# Reading a nanobody interface, one mutant at a time

The surface in question is helical. Its middle is greasy, a positive charge and small residues lie to one side, and negative charges lie nearby. It belongs to an antibiotic biosynthesis monooxygenase from a Polyangiaceae bacterium, and the chain shown may be only one domain of the protein. The binder is a nanobody, a single antibody domain that reaches its target mainly through three loops, CDR1 to CDR3.

Structures and binding outcomes alike are computed here, not measured, so take every effect as a prediction.

Target sequence: MIEIQVVAKFAIKDGNLDEFKRVANEAMAIVREKEAGTLAYDWYFDDENTTCVVIQRYSSPAALLHHIRHVSGHLAELSKLASRSIEVYGIIPPELAEIIAPFGAKIFVPQLWLERQAV

Starting nanobody: QVQLVESGGGSAQPGGSLRLSCAVSGSISNLILRGWFRQAPGKQRELVARIFADNLNRNYADSVKGRFTISRDNGWNTVYLQSNSLKPEDSAVYYCNVFLEDTDTGTIYKYWGQGTQVTVSS

The predicted pose of the binder on its target:
């Protein structure tokens, strides 16, 4: 099953940093407890704490769906606290693509990749 | 089998309101979301509003934001679309739908109602 990578970028609105971090911590706790299929869920802030980038890897499209179902409310909270962009990398079933499209997700399909075997 | 029955459609004048209802029956375990779509003659079916199963995330088409509200009644397995400040361009057949997941396979299934007509005249 092909892994799915997601990059989410947030421009945090003035005054919302503490609440943004609270929501991020709640989402992380859910991932740690419930999501064996979430292989990476790494949150990065710039020096000014105005932009946050979340680097995500999922073992399968189903793992991504399960994450969305677990944190759909947190996603709604984050959208009030920040403007966002979402890029999804991988082969996404049409029904899942339909579910993520209203989040503004842009989907990129693989064409070339590096594999390192027996190195 | 899942069955979806829309009601509440009809005619309205510009600026009027209609409340659409969608009763969902059958087995709906592993619900992902419920939604309202619409299709005007000669146009593709478009999302109007949706609500996730947890009732914590709602999305609206830009054309209806601030005028339409999606909600649900947990006790009666019904989803609603309150459609205020209606415009002639809101005229369409409105369909409710659900997305379900088969957790054994991860397959996503969609089910549609038969639709209800909304006509806004001037």
């Amino acid at each position: 099953m092909i892994e799915i990578q997601v990059v989410a970028k947030f421009a945090i609105k003035d005054g919302n940093l503490d609440e943004f971090k609270r929501v991020a911590n709640e989402a992380m706790a859910i991932v740690r407890e419930k999501e064996a299929g979430t292989l990476a869920y790494d949150w990065y802030f710039d020096d000014e704490n105005t932009t946050c980038v979340v680097i995500q890897r999922y073992s399968s499209p189903a793992a991504l769906l399960h994450h969305i179902r677990h944190v759909s409310g947190h996603l709604a909270e984050l959208s009030k606290l920040a403007s966002r962009s979402i890029e999804v990398y991988g082969i996404i079933p049409p029904e899942l693509a339909e579910i993520i499209a209203p989040f503004g997700a842009k989907i990129f399909v693989p064409q070339l990749w590096l594999e390192r075997q027996a190195v | 089998q899942v069955q979806l029955v829309e009601s509440g459609g009809g005619s309205a004048q510009p600026g009027g309101s209609l409340r659409l209802s969608c009763a969902v029956s059958g087995s709906i375990s592993n619900l992902i979301l419920r939604g309202w779509f619409r299709q005007a003659p000669g146009k593709q079916r478009e999302l109007v509003a949706r609500i996730f199963a947890d009732n914590l995330n709602r999305n609206y088409a830009d054309s209806v934001k601030g005028r339409f509200t999606i909600s649900r009644d947990n006790g009666w397995n019904t989803v609603y679309l309150q459609s205020n400040s209606l415009k002639p361009e809101d005229s369409a057949v409105y369909y409710c739908n659900v997305f379900l997941e088969d957790t054994d396979t991860g397959t996503i299934y969609k089910y549609w109602g038969q639709g209800t007509q909304v006509t806004v005249s001037s």

Residues are numbered sequentially along each chain, not by an antibody scheme. On the target, L65, I68, I99, P102 and F103 offer nonpolar surface, R69 is positive, E95 and E98 are negative, and S72 and G73 are small. In the starting model, the binder's L33 packs against I99 and its framework residue L47 against P102. Each mutant below is built from the best design so far.

## 1. I32W

Q: Does I32W, a substitution in the binder's CDR1, favour binding or disfavour it?

A: Disfavours it, strongly, by prediction; the starting design stays the best so far. I32 nestles against the target's L65, R69 and I99. With W32 the model yields no trustworthy complex, so its new contacts are unknown. Tryptophan is much larger than isoleucine, and may simply be too big for this spot.

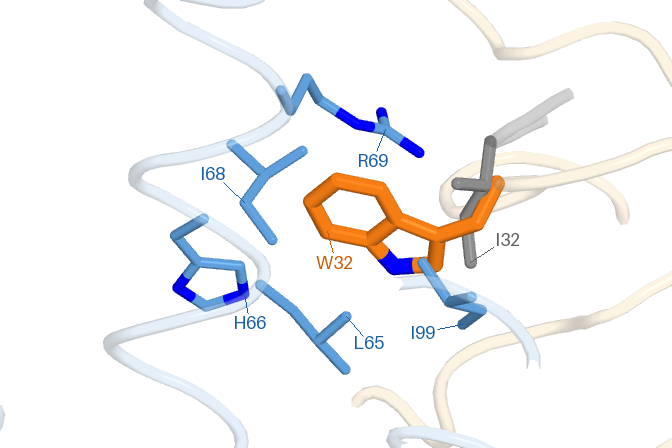
Close-up of I32W, with the old side chain gray, the new one orange and the target's L65, H66, I68, R69 and I99 blue. The close-ups each come from a single predicted structure, whose polar contacts are dashed; the text goes by what most predictions agree on, which may be fewer bonds.

## 2. D54H and K110N

Q: Is complex formation with the target favoured or disfavoured by D54H in CDR2 together with K110N in CDR3?

A: Disfavoured, and by a wide margin in the prediction, so the best design so far is unchanged. D54 hydrogen-bonds to the target's S72 and to the backbone of G73; H54 instead lies against R69 and H70. K110 forms a salt bridge with E98, which N110 reduces to a hydrogen bond. Each substitution removes a charge, which probably hurts, but the pair cannot show which matters more.

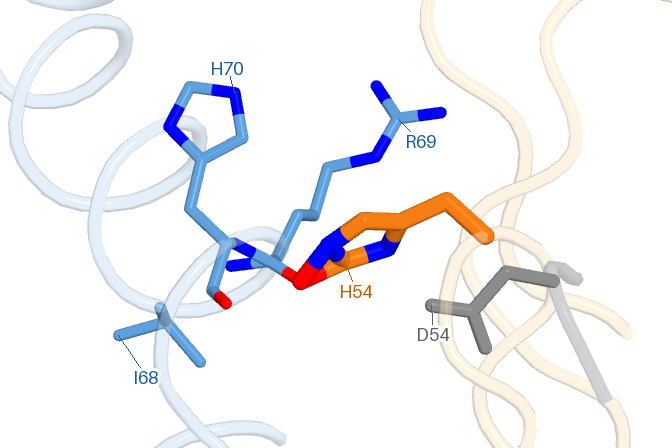
Close-up of D54H, with the old binder laid onto the new pose and the target's I68, R69 and H70 drawn.

## 3. I32M and F99L

Q: Is I32M in CDR1, combined with F99L in CDR3, a neutral change as far as binding goes?

A: No, it's predicted to be heavily detrimental, and the best design so far stands. I32 touches the target's L65, R69 and I99, while F99 packs against E98 and I99. The mutant gives no reliable docked model, so there are no new contacts to compare. Leucine lacks the flat aromatic ring of F99, a plausible handicap, though I32M could equally be at fault.

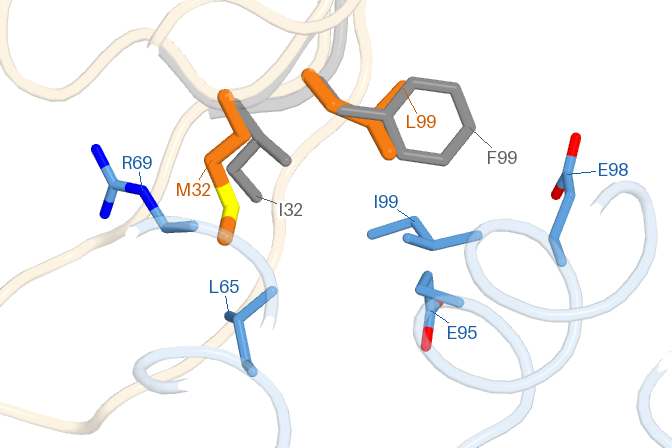
Close-up of I32M and F99L, with the mutant laid onto the earlier design's pose and the target's L65, R69, E95, E98 and I99 drawn.

## 4. I32L and F99L

Q: Do I32L and F99L, made together, favour binding or disfavour it?

A: They disfavour it, again by a large predicted margin, and the mutant is set aside. The same two contact sites are disturbed: I32 against L65, R69 and I99 of the target, and F99 against E98 and I99. Once more the complex cannot be modelled with confidence. Leucine is as large and as greasy as isoleucine, so if position 32 contributes, shape may be the issue; F99L is the other suspect.

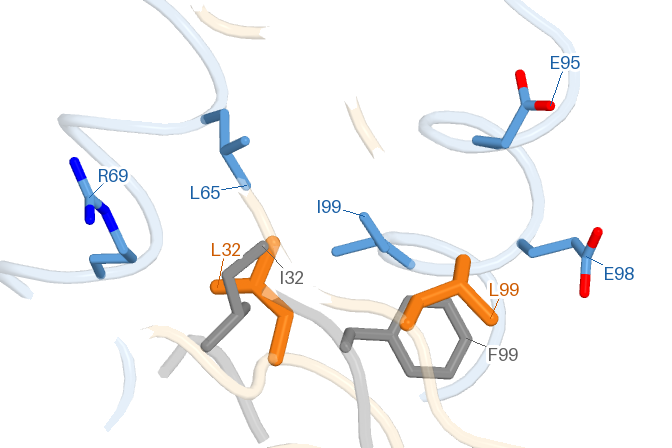
Close-up of I32L and F99L beside the target's L65, R69, E95, E98 and I99.

## 5. F52L and E101V

Q: Is complex formation favoured or disfavoured by F52L in CDR2 along with E101V in CDR3?

A: Strongly disfavoured, according to the prediction, so nothing is carried forward. F52 covers the target's I68, S72, I99 and F103. E101 packs on L65, hydrogen-bonds to H66 and pairs its charge with R69. No dependable pose emerges for the mutant. Valine cannot form a salt bridge, which likely costs something, but the share due to F52L stays hidden.

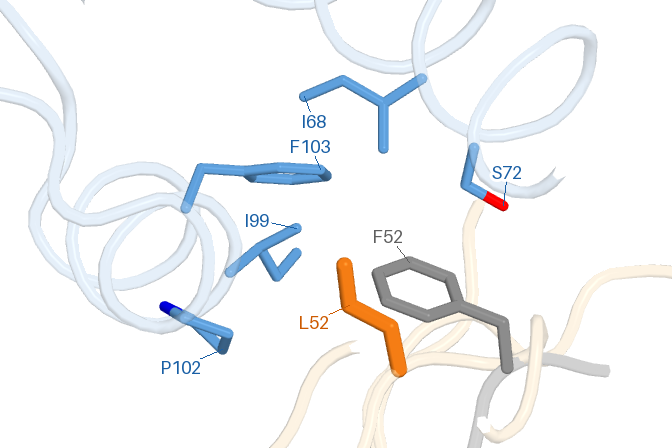
Close-up of F52L with the target's I68, S72, I99, P102 and F103.

## 6. F99Y

Q: Is F99Y, in CDR3, a neutral change as far as binding goes?

A: No, it's beneficial: predicted binding improves, and this mutant becomes the best design so far. Y99 still packs against the target's E98 and I99, as F99 does, and adds a hydrogen bond to E98. Tyrosine is phenylalanine plus a hydroxyl, so the likely reason is that it keeps the ring and gains a polar partner.

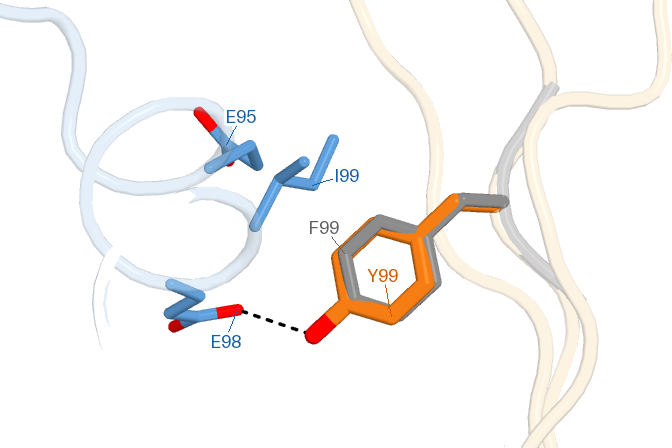
Close-up of F99Y with the target's E95, E98 and I99.

## 7. L31I and E101R

Q: Do L31I in CDR1 and E101R in CDR3 together favour binding or disfavour it?

A: They disfavour it, and the predicted loss is large; the best design so far keeps L31 and E101. L31 reaches the target's R69 through its own backbone, not its side chain. E101 contacts L65, H66 and R69, the last by a salt bridge. The mutant has no confident model. R101 would set a positive charge near the positive R69, so repulsion is a reasonable guess, though L31I is not ruled out.

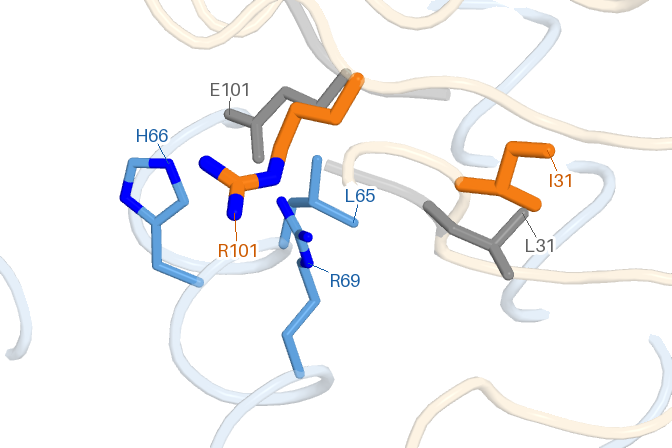
Close-up of E101R and L31I, with the mutant laid onto the earlier design's pose and the target's L65, H66 and R69 drawn.

## 8. R50V and F52W

Q: Is complex formation with the target favoured or disfavoured by R50V and F52W, both in CDR2?

A: Disfavoured, with a far weaker complex predicted, so the mutant is dropped. R50 hydrogen-bonds to the backbone of the target's I99 and packs on P102; V50 holds no lasting contact. W52 keeps all of F52's partners and adds R69. Nearby, D54 swaps its hydrogen bond to S72 for a salt bridge with R69. Valine cannot hydrogen-bond through its side chain, which may explain the loss, but the two substitutions are not separated.

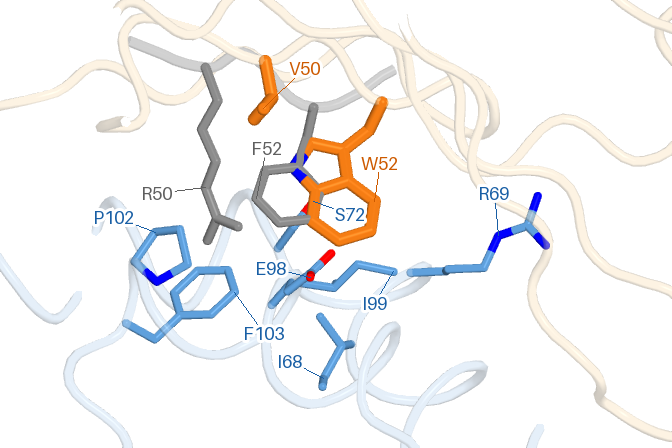
Close-up of F52W and R50V with the target's I68, R69, S72, E98, I99, P102 and F103.

## 9. N59D

Q: Is N59D, towards the end of CDR2, a neutral change as far as binding goes?

A: No, it's predicted to be beneficial, and it is carried forward in the best design so far. Its own contacts do not explain why: N59 packs on the target's P102, whereas D59 only grazes F103. Elsewhere, N30 gains a hydrogen bond to R69 and D54 a salt bridge with it, while F52 loses I99, D54 loses S72 and L56 loses G73. The opposite charges of D54 and R69 may account for the gain, but that is tentative.

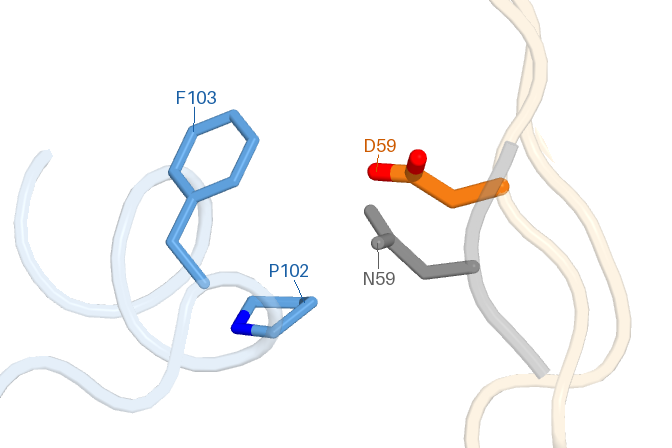
Close-up of N59D with the target's P102 and F103.

## 10. F52P and E101V

Q: Do F52P and E101V, made together, favour binding or disfavour it?

A: They disfavour it, strongly, in the prediction, and the best design so far remains. F52 now packs on the target's S72 and F103, and E101 still engages L65, H66 and R69. The mutant's complex cannot be placed reliably. Proline has no aromatic ring and valine no charge, so both sites plausibly lose something, in unknown proportion.

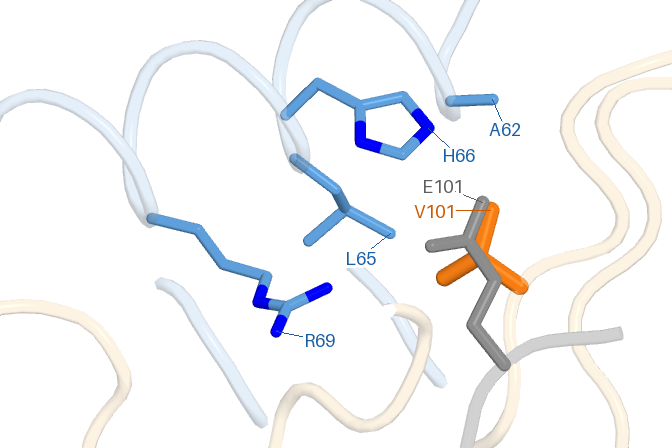
Close-up of E101V with the target's A62, L65, H66 and R69.

## 11. N30D

Q: Is complex formation favoured or disfavoured by N30D in CDR1?

A: Neither; predicted formation is essentially unaffected, and the best design so far keeps N30. The asparagine hydrogen-bonds to the target's R69, while D30 makes only marginal contact with that residue. Since losing the bond changes so little, it probably contributes little to predicted binding.

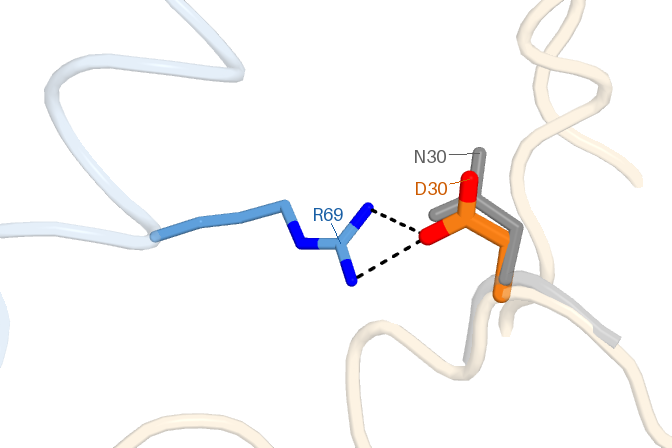
Close-up of N30D with the target's R69.

## 12. F52L and N55H

Q: Are F52L and N55H, both in CDR2, a neutral change as far as binding goes?

A: No, they're detrimental, with a large predicted loss, and are not kept. F52 packs on the target's S72 and F103; N55 hydrogen-bonds to S72 and to the backbone of R69. The model finds no convincing pose for the mutant. Leucine gives up the aromatic ring, a possible cause, but N55H changes at the same time.

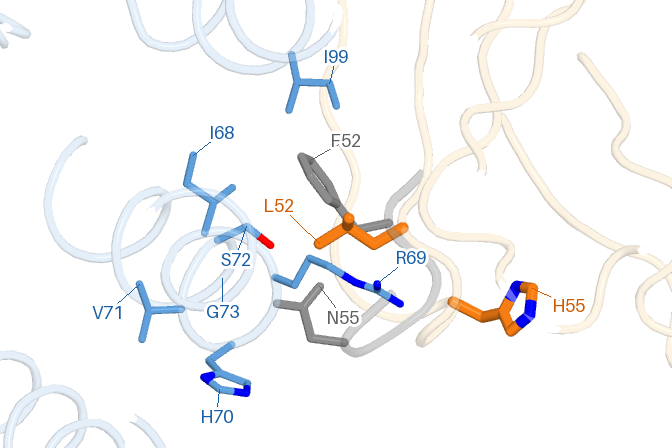
Close-up of F52L and N55H, with the mutant laid onto the earlier design's pose and the target's I68, R69, H70, V71, S72, G73 and I99 drawn.

## 13. N57Y and K110R

Q: Do N57Y in CDR2 and K110R in CDR3 favour binding or disfavour it?

A: They favour it, by prediction, and the double mutant becomes the best design so far. N57 packs on the target's S72 and G73; Y57 keeps both and extends to A76. R110 preserves K110's salt bridge with E98 but not its packing there, while Y99 gains packing on E98. Tyrosine's larger surface is a likely help, though the two substitutions are never tested apart.

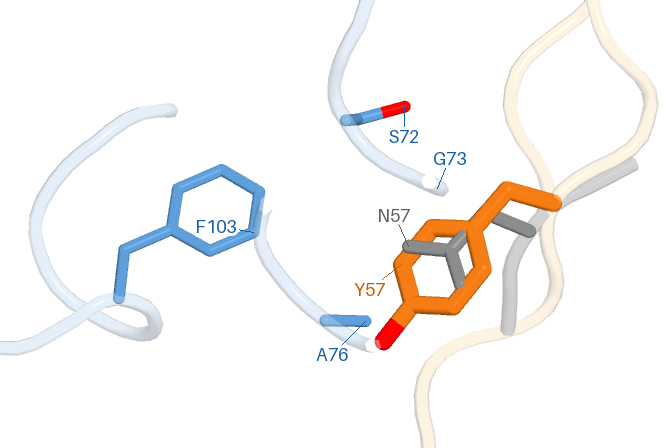
Close-up of N57Y with the target's S72, G73, A76 and F103.

## 14. R50Y

Q: Is complex formation with the target favoured or disfavoured by R50Y in CDR2?

A: Disfavoured, and heavily, in the prediction; R50 stays. Y50 still packs on the target's P102 but loses the hydrogen bond to the backbone of I99. F52 picks up I68 and I99, evidently without making up the difference. As the only substitution here, it suggests that the arginine's hydrogen bond matters more than extra greasy contact.

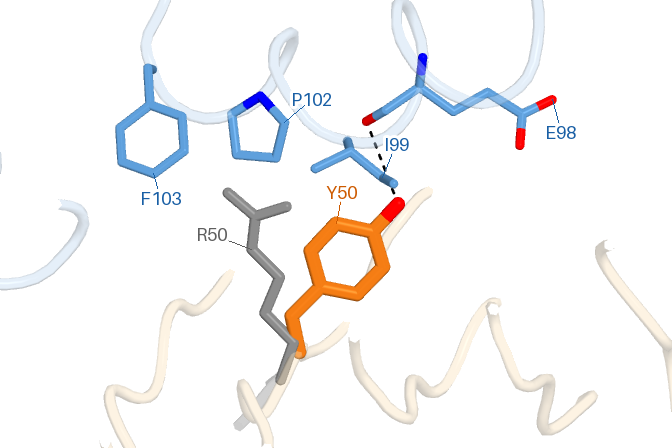
Close-up of R50Y with the target's E98, I99, P102 and F103.

## 15. D54I and I108L

Q: Is D54I in CDR2, paired with I108L in CDR3, a neutral change as far as binding goes?

A: No, it's detrimental, with a much weaker complex predicted, so the best design so far is retained. I54 still lies against the target's R69 but cannot form D54's salt bridge. L108 keeps L65, E95 and L96 yet loses I99. N30, I32 and E101 each lose a contact too. The missing negative charge is a likely factor, but I108L may share the blame.

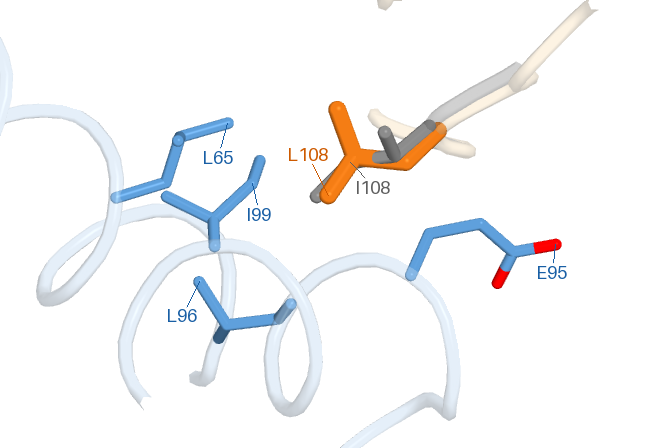
Close-up of I108L with the target's L65, E95, L96 and I99.

## The design that results

The overall best is the mutant from trial 13, which carries F99Y, N59D, N57Y and K110R. It is predicted to bind far better than the starting nanobody.

Final nanobody: QVQLVESGGGSAQPGGSLRLSCAVSGSISNLILRGWFRQAPGKQRELVARIFADNLYRDYADSVKGRFTISRDNGWNTVYLQSNSLKPEDSAVYYCNVYLEDTDTGTIYRYWGQGTQVTVSS

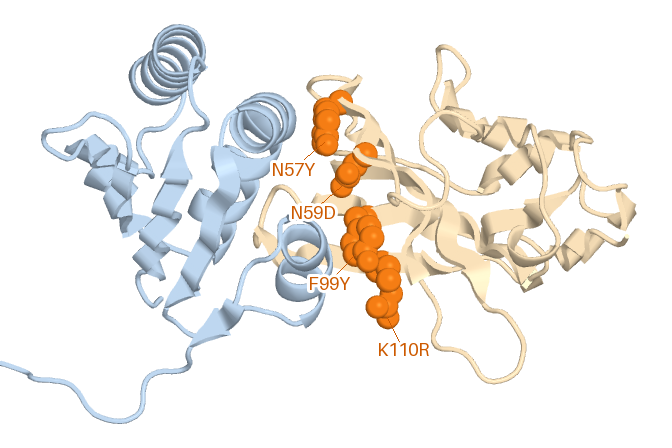
The whole final complex, with the target pale blue, the binder pale orange and the side chains that differ from the start shown as orange spheres.

## What this target wants from a binder

The predictions favour matching charges around a greasy centre. Facing the target's R69, they favour a negative residue at binder positions 54 and 101: every substitution that removes either charge fares far worse, though always alongside another change. Facing E98, they favour a positive residue at 110 and a tyrosine at 99, where the added hydroxyl helps on its own.

R50 is worth keeping for its hydrogen bond to the backbone of I99; tyrosine alone cannot replace it. I32 is best left as isoleucine: tryptophan fails alone, while methionine and leucine fail only in company with F99L. At 52, leucine, proline and tryptophan all do badly, each with a partner, so phenylalanine is the cautious choice. I108 and N55 deserve similar, less certain, caution.

Tyrosine at 57 suits the small residues S72, G73 and A76, although its benefit is not separated from K110R. Aspartate at 59 helps for reasons its own contacts leave open, and position 30 tolerates asparagine or aspartate. L33 and L47 touch the nonpolar surface but are never varied, so their importance is untested.

What to avoid, on these predictions, is trading a charged or hydrogen-bonding side chain for a greasy one just to gain contact, or placing a positive charge opposite R69.